The binder covered a surface made of a helix face, neighbouring strands and their connecting loops on DNA-directed RNA polymerase subunit Rpo11 from a Candidatus Aenigmatarchaeota archaeon. It was a 121-residue nanobody, numbered here sequentially rather than by an antibody scheme. All structures and outcomes were computed, so each verdict reflects a prediction and not a laboratory measurement.

Target sequence: MNVKVLEDKKEKLLLEFEDETETITNLLATQIWNEKGEAAAVRDHPFIENPKLVVIGRNPKRLLTKASTALEEQCDEFKEKFRRALEK

Starting nanobody: QVQLVETGGGSVQAGDSLTLSCAASERTDRLLYSGWYRQVPGKEREPVAALNTGDGTLNYADSVEGRFTISRDNAKNTMYLRMSSLKPEDTAVYYCAAIWQLGPLDFYRYWGQGTQVTVSS

Predicted structure:
């Protein structure tokens, strides 16, 4: 996965994700909504254009960081629950 | 410039239903995201419902899930929030928001002016 910053402004962040599907951008957009932010996932031509994520608001980098941390925590929770399930 | 206008607010009794409308001055078949937010005076705006048009994903706040439904009608350039089984806790000013792609790198968020919903016990 390669992330390109297409725009970095005070209240707007636009990212392009290389070697990824729209799964990552949809997950991030959903999680940013959970963090009370506004984001949209974009992929007009899935076999030609890379997926993009636009984050709009007062501090879009902070929103994206919080969303990423929350997804990491969900992954950690799954690993622990999976480990416990195998012990039974 | 896109303008969003909310209508459909009002005063109702607990258990009633209301449908809020958000009319857009631009084609809604090109919007990327639409959402509804609400605000009680003295508190921060909170998300209520959202539609991600990229994959059709719907999101609802836990407090409204199963009672509220977000939708849109592209022929009328209008987004909707159908609210059922209303509670006094749903009393707030409701705002619609949307993100449009107006050019290859031009993504803009717009807000409506808000509409008051008041639910009496």

The target's helix presented Asn26, Thr30, Trp33 and Asn34, while its strands contributed Lys12, Leu14, Glu38 through Val42, Val54 and Ile56. Each variant was made from, and compared with, the best design so far, called the parent.

## Variant 1: Asn59Val and Gln101Tyr

Against the parent, Asn59Val with Gln101Tyr was predicted to bind more weakly. Asn59 in CDR2 had rested on the target's Trp33, and Gln101 in CDR3 had grazed the target's Val42 and Asp44. The variant could not be placed reliably, so the cause remained unclear.

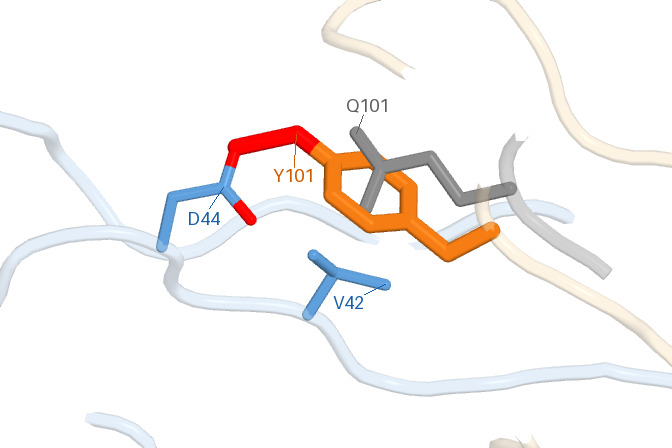
Gln101Tyr is shown near Val42 and Asp44, with the old side chain gray, the new one orange and target residues blue. These views use one predicted model apiece and draw its polar contacts as dashes; a bond that most other predictions lack is treated as absent in the text.

## Variant 2: Ile99Lys and Leu105Ile

Ile99Lys with Leu105Ile greatly reduced predicted affinity. In CDR3, Ile99 had lain against the target's Glu38 and Ile56, while Leu105 had touched the target's Leu14 and made a backbone hydrogen bond to its Lys12. No dependable binding arrangement emerged. A charge at 99 or altered branching at 105 may have disturbed this packing.

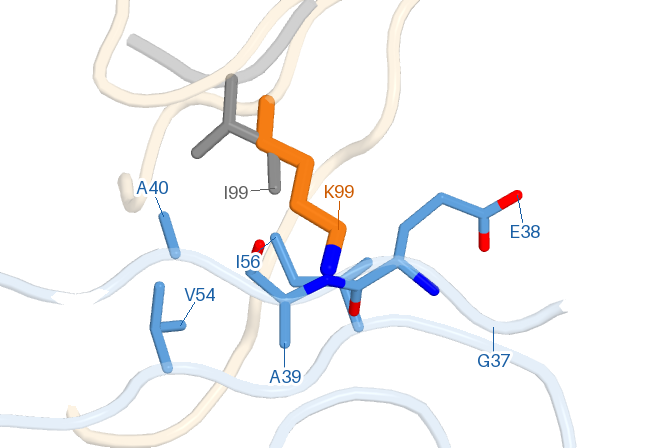
Ile99Lys, laid onto the earlier design's pose, is shown near the target's Glu38, Ala40 and Ile56.

## Variant 3: Asp55Val and Pro104Asp

With Asp55Val and Pro104Asp, the computed strength of binding held steady. Asp55 in CDR2 had hydrogen-bonded to the target's Asn26. Valine lost that bond but nestled against Asn26 and the target's Glu22, perhaps compensating. Position 104 made no lasting contact before or after, and the parent was kept.

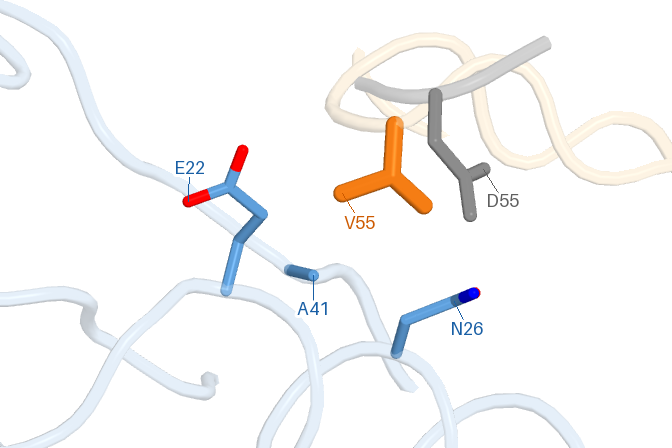
Asp55Val is shown with the target's Glu22, Asn26 and Ala41.

## Variant 4: Phe107Tyr and Tyr108Glu

Phe107Tyr with Tyr108Glu was predicted to be about equivalent to the parent. Like phenylalanine, Tyr107 in CDR3 covered the target's Leu14, Val42 and Val54 and made a backbone hydrogen bond to its Lys12, although it no longer packed against that lysine. Position 108 exchanged a glancing contact with the target's Ile56 for a salt bridge to Lys12. A loss and a gain may have cancelled, and neither mutation was retained.

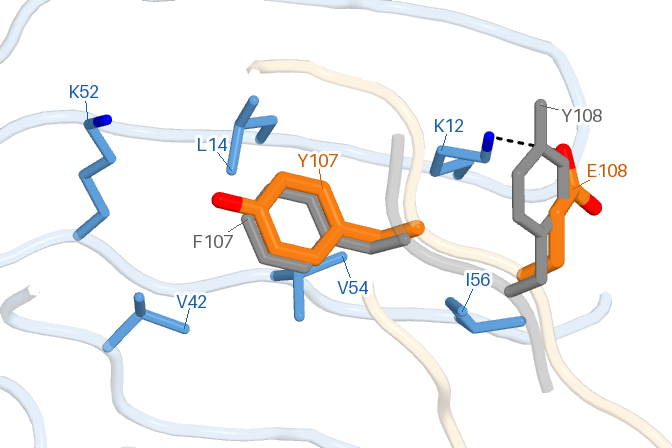
Phe107Tyr and Tyr108Glu are shown with the target's Lys12, Leu14, Val42, Val54 and Ile56.

## Variant 5: Tyr33Glu and Asn59Arg

Tyr33Glu with Asn59Arg sharply lowered modelled affinity. Both Tyr33 in CDR1 and Asn59 had leaned on the target's Trp33. The variant had no trustworthy pose, but exchanging an aromatic ring and a small amide for charged groups plausibly spoiled the fit around the tryptophan.

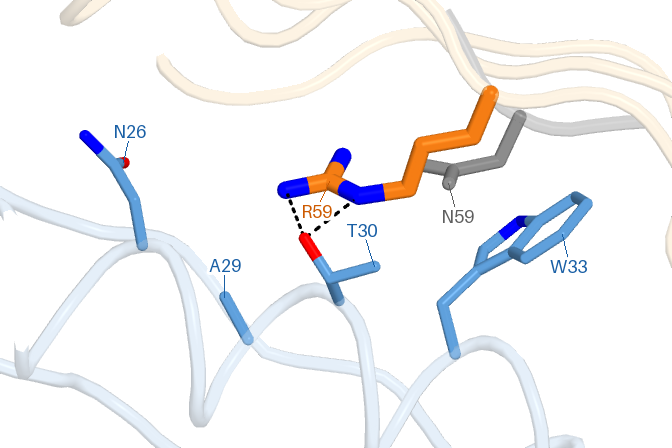
Asn59Arg is shown with the target's Asn26, Ala29, Thr30 and Trp33.

## Variant 6: Asp55Ser and Thr57Ile

For Asp55Ser with Thr57Ile, predicted binding strengthened. Ser55 gave up aspartate's hydrogen bond and only brushed the target's Asn26. Nearby in CDR2, Thr57 had scarcely reached the target's Thr30, whereas the larger isoleucine settled against Asn26. The new packing may have outweighed the lost bond, though the mutations were not tested separately. Both entered the parent.

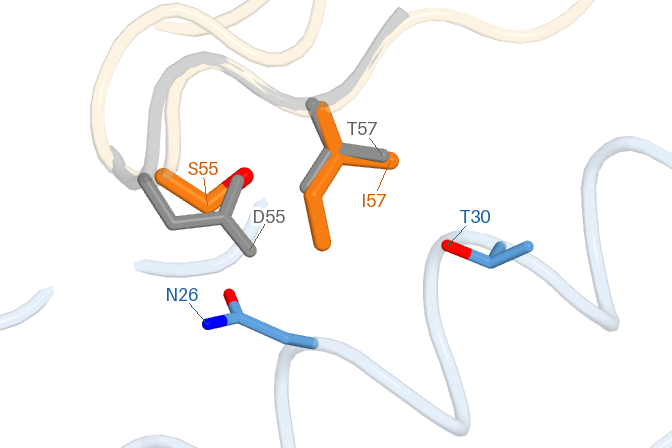
Thr57Ile and Asp55Ser are shown with the target's Asn26 and Thr30.

## Variant 7: Tyr108Arg

Compared with the new parent, Tyr108Arg was expected to bind about equally well. Both side chains merely skimmed the target's Ile56, suggesting that this CDR3 position was too peripheral for the exchange to matter. Tyrosine stayed.

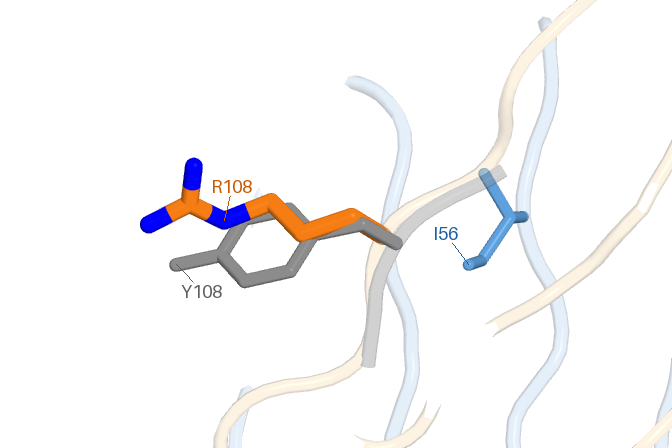
Tyr108Arg is shown beside the target's Ile56.

## Variant 8: Leu32Trp and Gln101Ile

Leu32Trp with Gln101Ile cut predicted affinity severely. Leu32 in CDR1 had fitted against the target's Ala40 and Val42, and in this parent Gln101 hydrogen-bonded to the target's Asp44. The variant could not be positioned with confidence. Tryptophan may have been too bulky, and isoleucine's side chain cannot form hydrogen bonds.

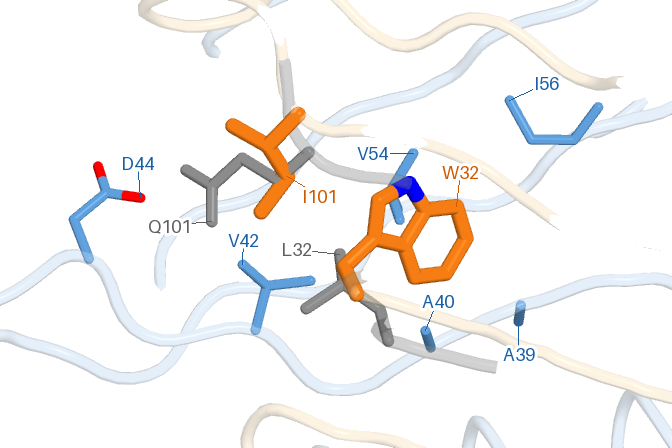
Leu32Trp and Gln101Ile are shown with the target's Ala40, Val42 and Asp44.

## Variant 9: Tyr33Ser and Arg109Thr

With Tyr33Ser and Arg109Thr, the computed strength of binding fell steeply. Tyr33 had met the target's Trp33, while Arg109 in CDR3 had lain across the target's Glu38 and Ile56 and formed a salt bridge with the glutamate. No reliable pose remained, possibly because these much shorter side chains left gaps.

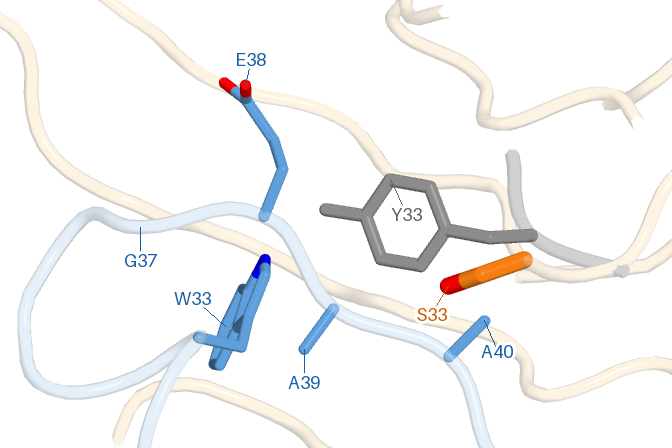
Tyr33Ser is shown with the target's Trp33 and Gly37 through Ala40.

## Variant 10: Tyr33Phe and Phe107Asn

Tyr33Phe with Phe107Asn was predicted to bind more weakly than the parent. Phe33 left the target's Trp33 and only grazed its Ala39 and Ala40. Asn107 hydrogen-bonded to the target's Lys12 but abandoned the hydrophobic patch of Leu14, Val42 and Val54. The binder's Ile57 and Ile99 also lost contacts. New ones, including those from CDR1 to the target's Arg43, apparently did not make up the difference.

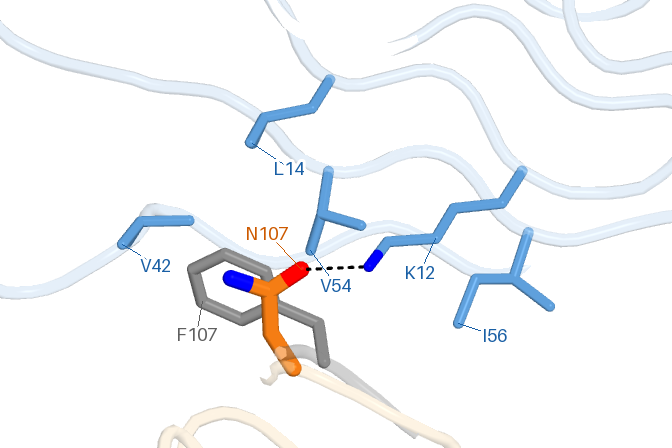
Phe107Asn is shown with the target's Lys12, Leu14, Val42 and Val54.

## Variant 11: Phe107Tyr

Phe107Tyr alone reduced modelled affinity. Tyrosine preserved the ring's packing and made a backbone hydrogen bond to the target's Lys12, but the binder's Leu105 lost contact with the target's Leu14. The added hydroxyl may have displaced the loop. The neutral result of variant 4 could have reflected compensation by Glu108, although that variant also had a different parent.

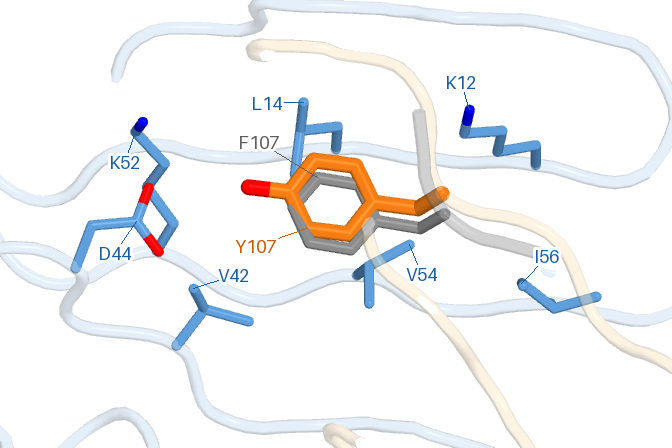
Phe107Tyr is shown with the target's Lys12, Leu14, Val42 and Val54.

## Variant 12: Asn52Gln

For Asn52Gln, the predicted strength of binding grew. Asn52 in CDR2 had made only marginal contact with the target's Ala29 and Ala39 through Ala41. Glutamine, longer by one methylene, hydrogen-bonded to the backbone of Ala39 and Ala41. The extra reach probably let the same amide group pair with the strand's edge, and the mutation was carried forward.

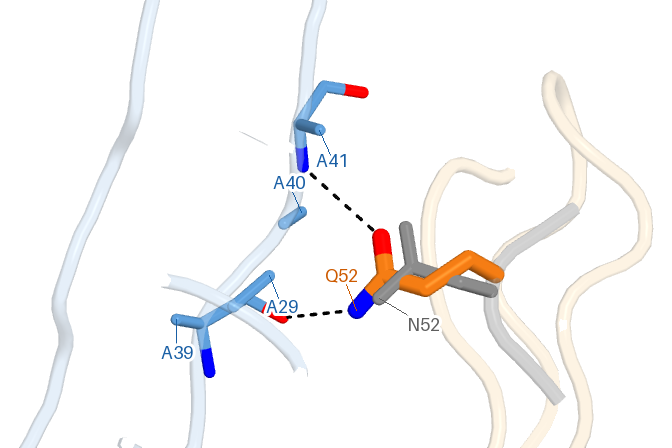
Asn52Gln is shown with the target's Ala29, Ala39, Ala40 and Ala41.

## Variant 13: Asn59Gln and Pro104Tyr

Relative to the parent, Asn59Gln with Pro104Tyr was predicted to bind more strongly. Gln59 kept the contact with the target's Trp33, added packing on Thr30, and hydrogen-bonded to Asn34 and the Thr30 backbone. Neither valine nor arginine offered such a neutral amide. Unlike proline, Tyr104 reached the target's Glu49, though only just.

The binder's Tyr33 also gained a hydrogen bond to the target's Trp33, and Leu105 met the target's Lys52, while Phe107 stopped packing on Lys12. The contacts pointed toward Gln59 without isolating its effect. Both mutations were retained.

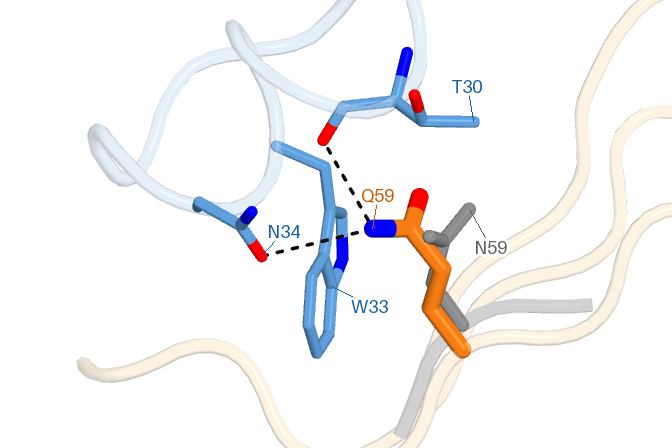
Asn59Gln is shown with the target's Thr30, Trp33 and Asn34.

## Variant 14: Tyr33Leu and Phe107Gly

Tyr33Leu with Phe107Gly greatly diminished computed affinity. Leu33 lost tyrosine's hydrogen bond and packing with the target's Trp33, and glycine left no side chain to cover the target's Leu14, Val42 and Val54. The binder's Gln52 and Ile99 lost contacts too, while Leu32, Leu102 and Asp106 gained some. Removing both rings probably unseated the interface.

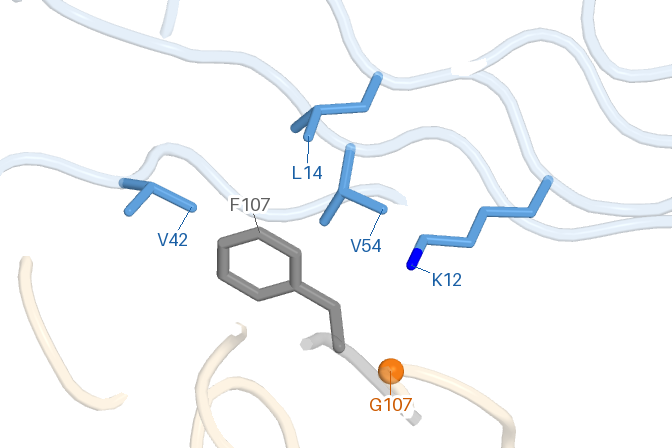
Phe107Gly is shown with the target's Lys12, Leu14, Val42 and Val54.

## Variant 15: Trp100Tyr and Arg109Leu

With Trp100Tyr and Arg109Leu, predicted binding strengthened. Position 100 in CDR3 had no persistent target contact in either form. Leu109 kept the packing on the target's Glu38 and Ile56 but gave up the salt bridge, which was evidently dispensable here. Leucine offers more nonpolar surface than the threonine of variant 9, but the contacts alone did not explain the gain. This variant became the parent.

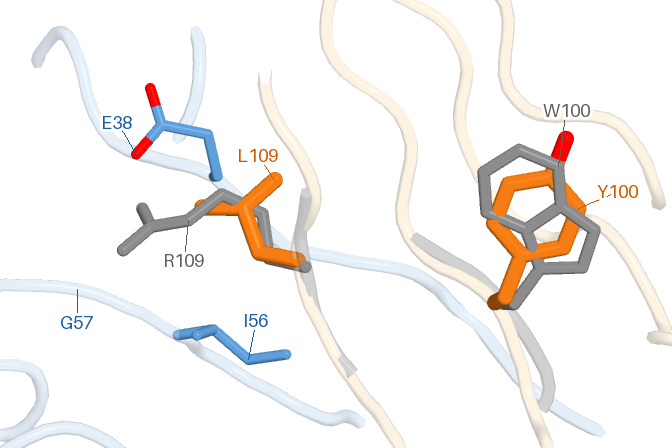
Arg109Leu and Trp100Tyr are shown with the target's Glu38, Ile56 and Gly57.

## Variant 16: Leu58Arg

Leu58Arg was expected to bind much like the parent. Neither side chain at this CDR2 position engaged the target steadily. The binder's Leu105 lost contact with the target's Leu6 at no evident cost, and the mutation was not kept.

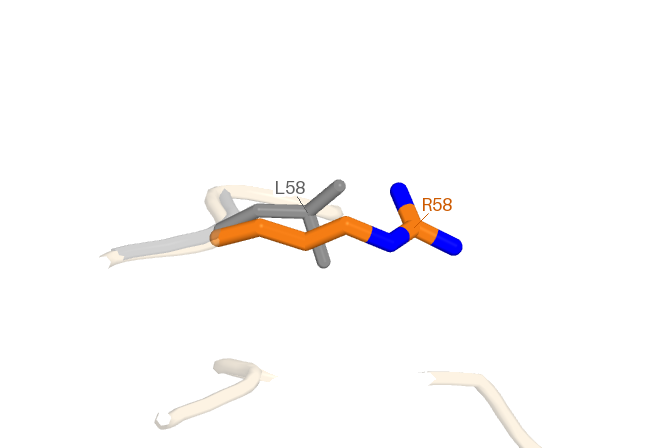
Leu58Arg is shown with no target residue close enough to draw.

## Variant 17: Asp29Leu and Leu58Arg

Asp29Leu with Leu58Arg left predicted affinity essentially unchanged. Neither position 29 in CDR1 nor position 58 had a stable target contact before or after, which probably explained the tolerance. The binder's Tyr33 picked up packing on the target's Glu38, but the parent stood.

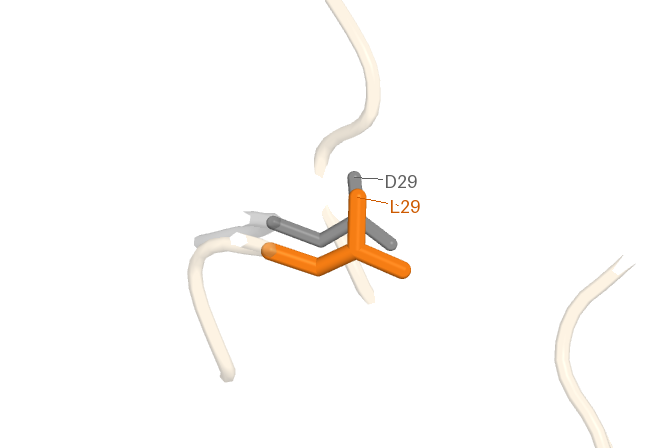
Asp29Leu is shown with no target residue within drawing range.

## The resulting design

Variant 15 was the best overall, with a confidently modelled interface and far stronger predicted binding than the start. It carried Asn52Gln, Asp55Ser, Thr57Ile, Asn59Gln, Trp100Tyr, Pro104Tyr and Arg109Leu.

Final nanobody: QVQLVETGGGSVQAGDSLTLSCAASERTDRLLYSGWYRQVPGKEREPVAALQTGSGILQYADSVEGRFTISRDNAKNTMYLRMSSLKPEDTAVYYCAAIYQLGYLDFYLYWGQGTQVTVSS

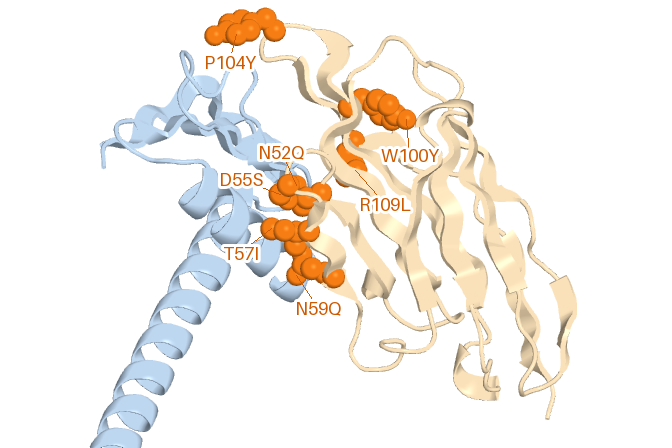
The final complex is shown with the target pale blue, the binder pale orange and the side chains that differ from the start as orange spheres.

Along the target's helix, the predictions favored tyrosine at binder position 33 against Trp33, supported by framework Pro47 and CDR2 Ala50. Every variant replacing this tyrosine fared worse, although each carried another mutation. They also favored isoleucine at 57 beside the target's Asn26, and long, neutral amides: Gln59 for the target's Thr30 and Asn34, and Gln52 for the backbone of its Ala39 and Ala41.

On the strands, the predictions favored nonpolar packing. Phe107 covered the target's Leu14, Val42 and Val54, with Leu105 alongside and Leu32 on the target's Ala40. Ile99 and Leu109 lay over the target's Glu38 and Ile56, where framework Tyr37 supplied a hydrogen bond to the glutamate. Binder positions 29, 58 and 108 tolerated the changes tried.

The clearest things to avoid were shrinking Phe107 or adding a hydroxyl to it alone. Paired mutations also cautioned against charge at 33, 59 or 99, bulk at 32, and loss of the amide at 101.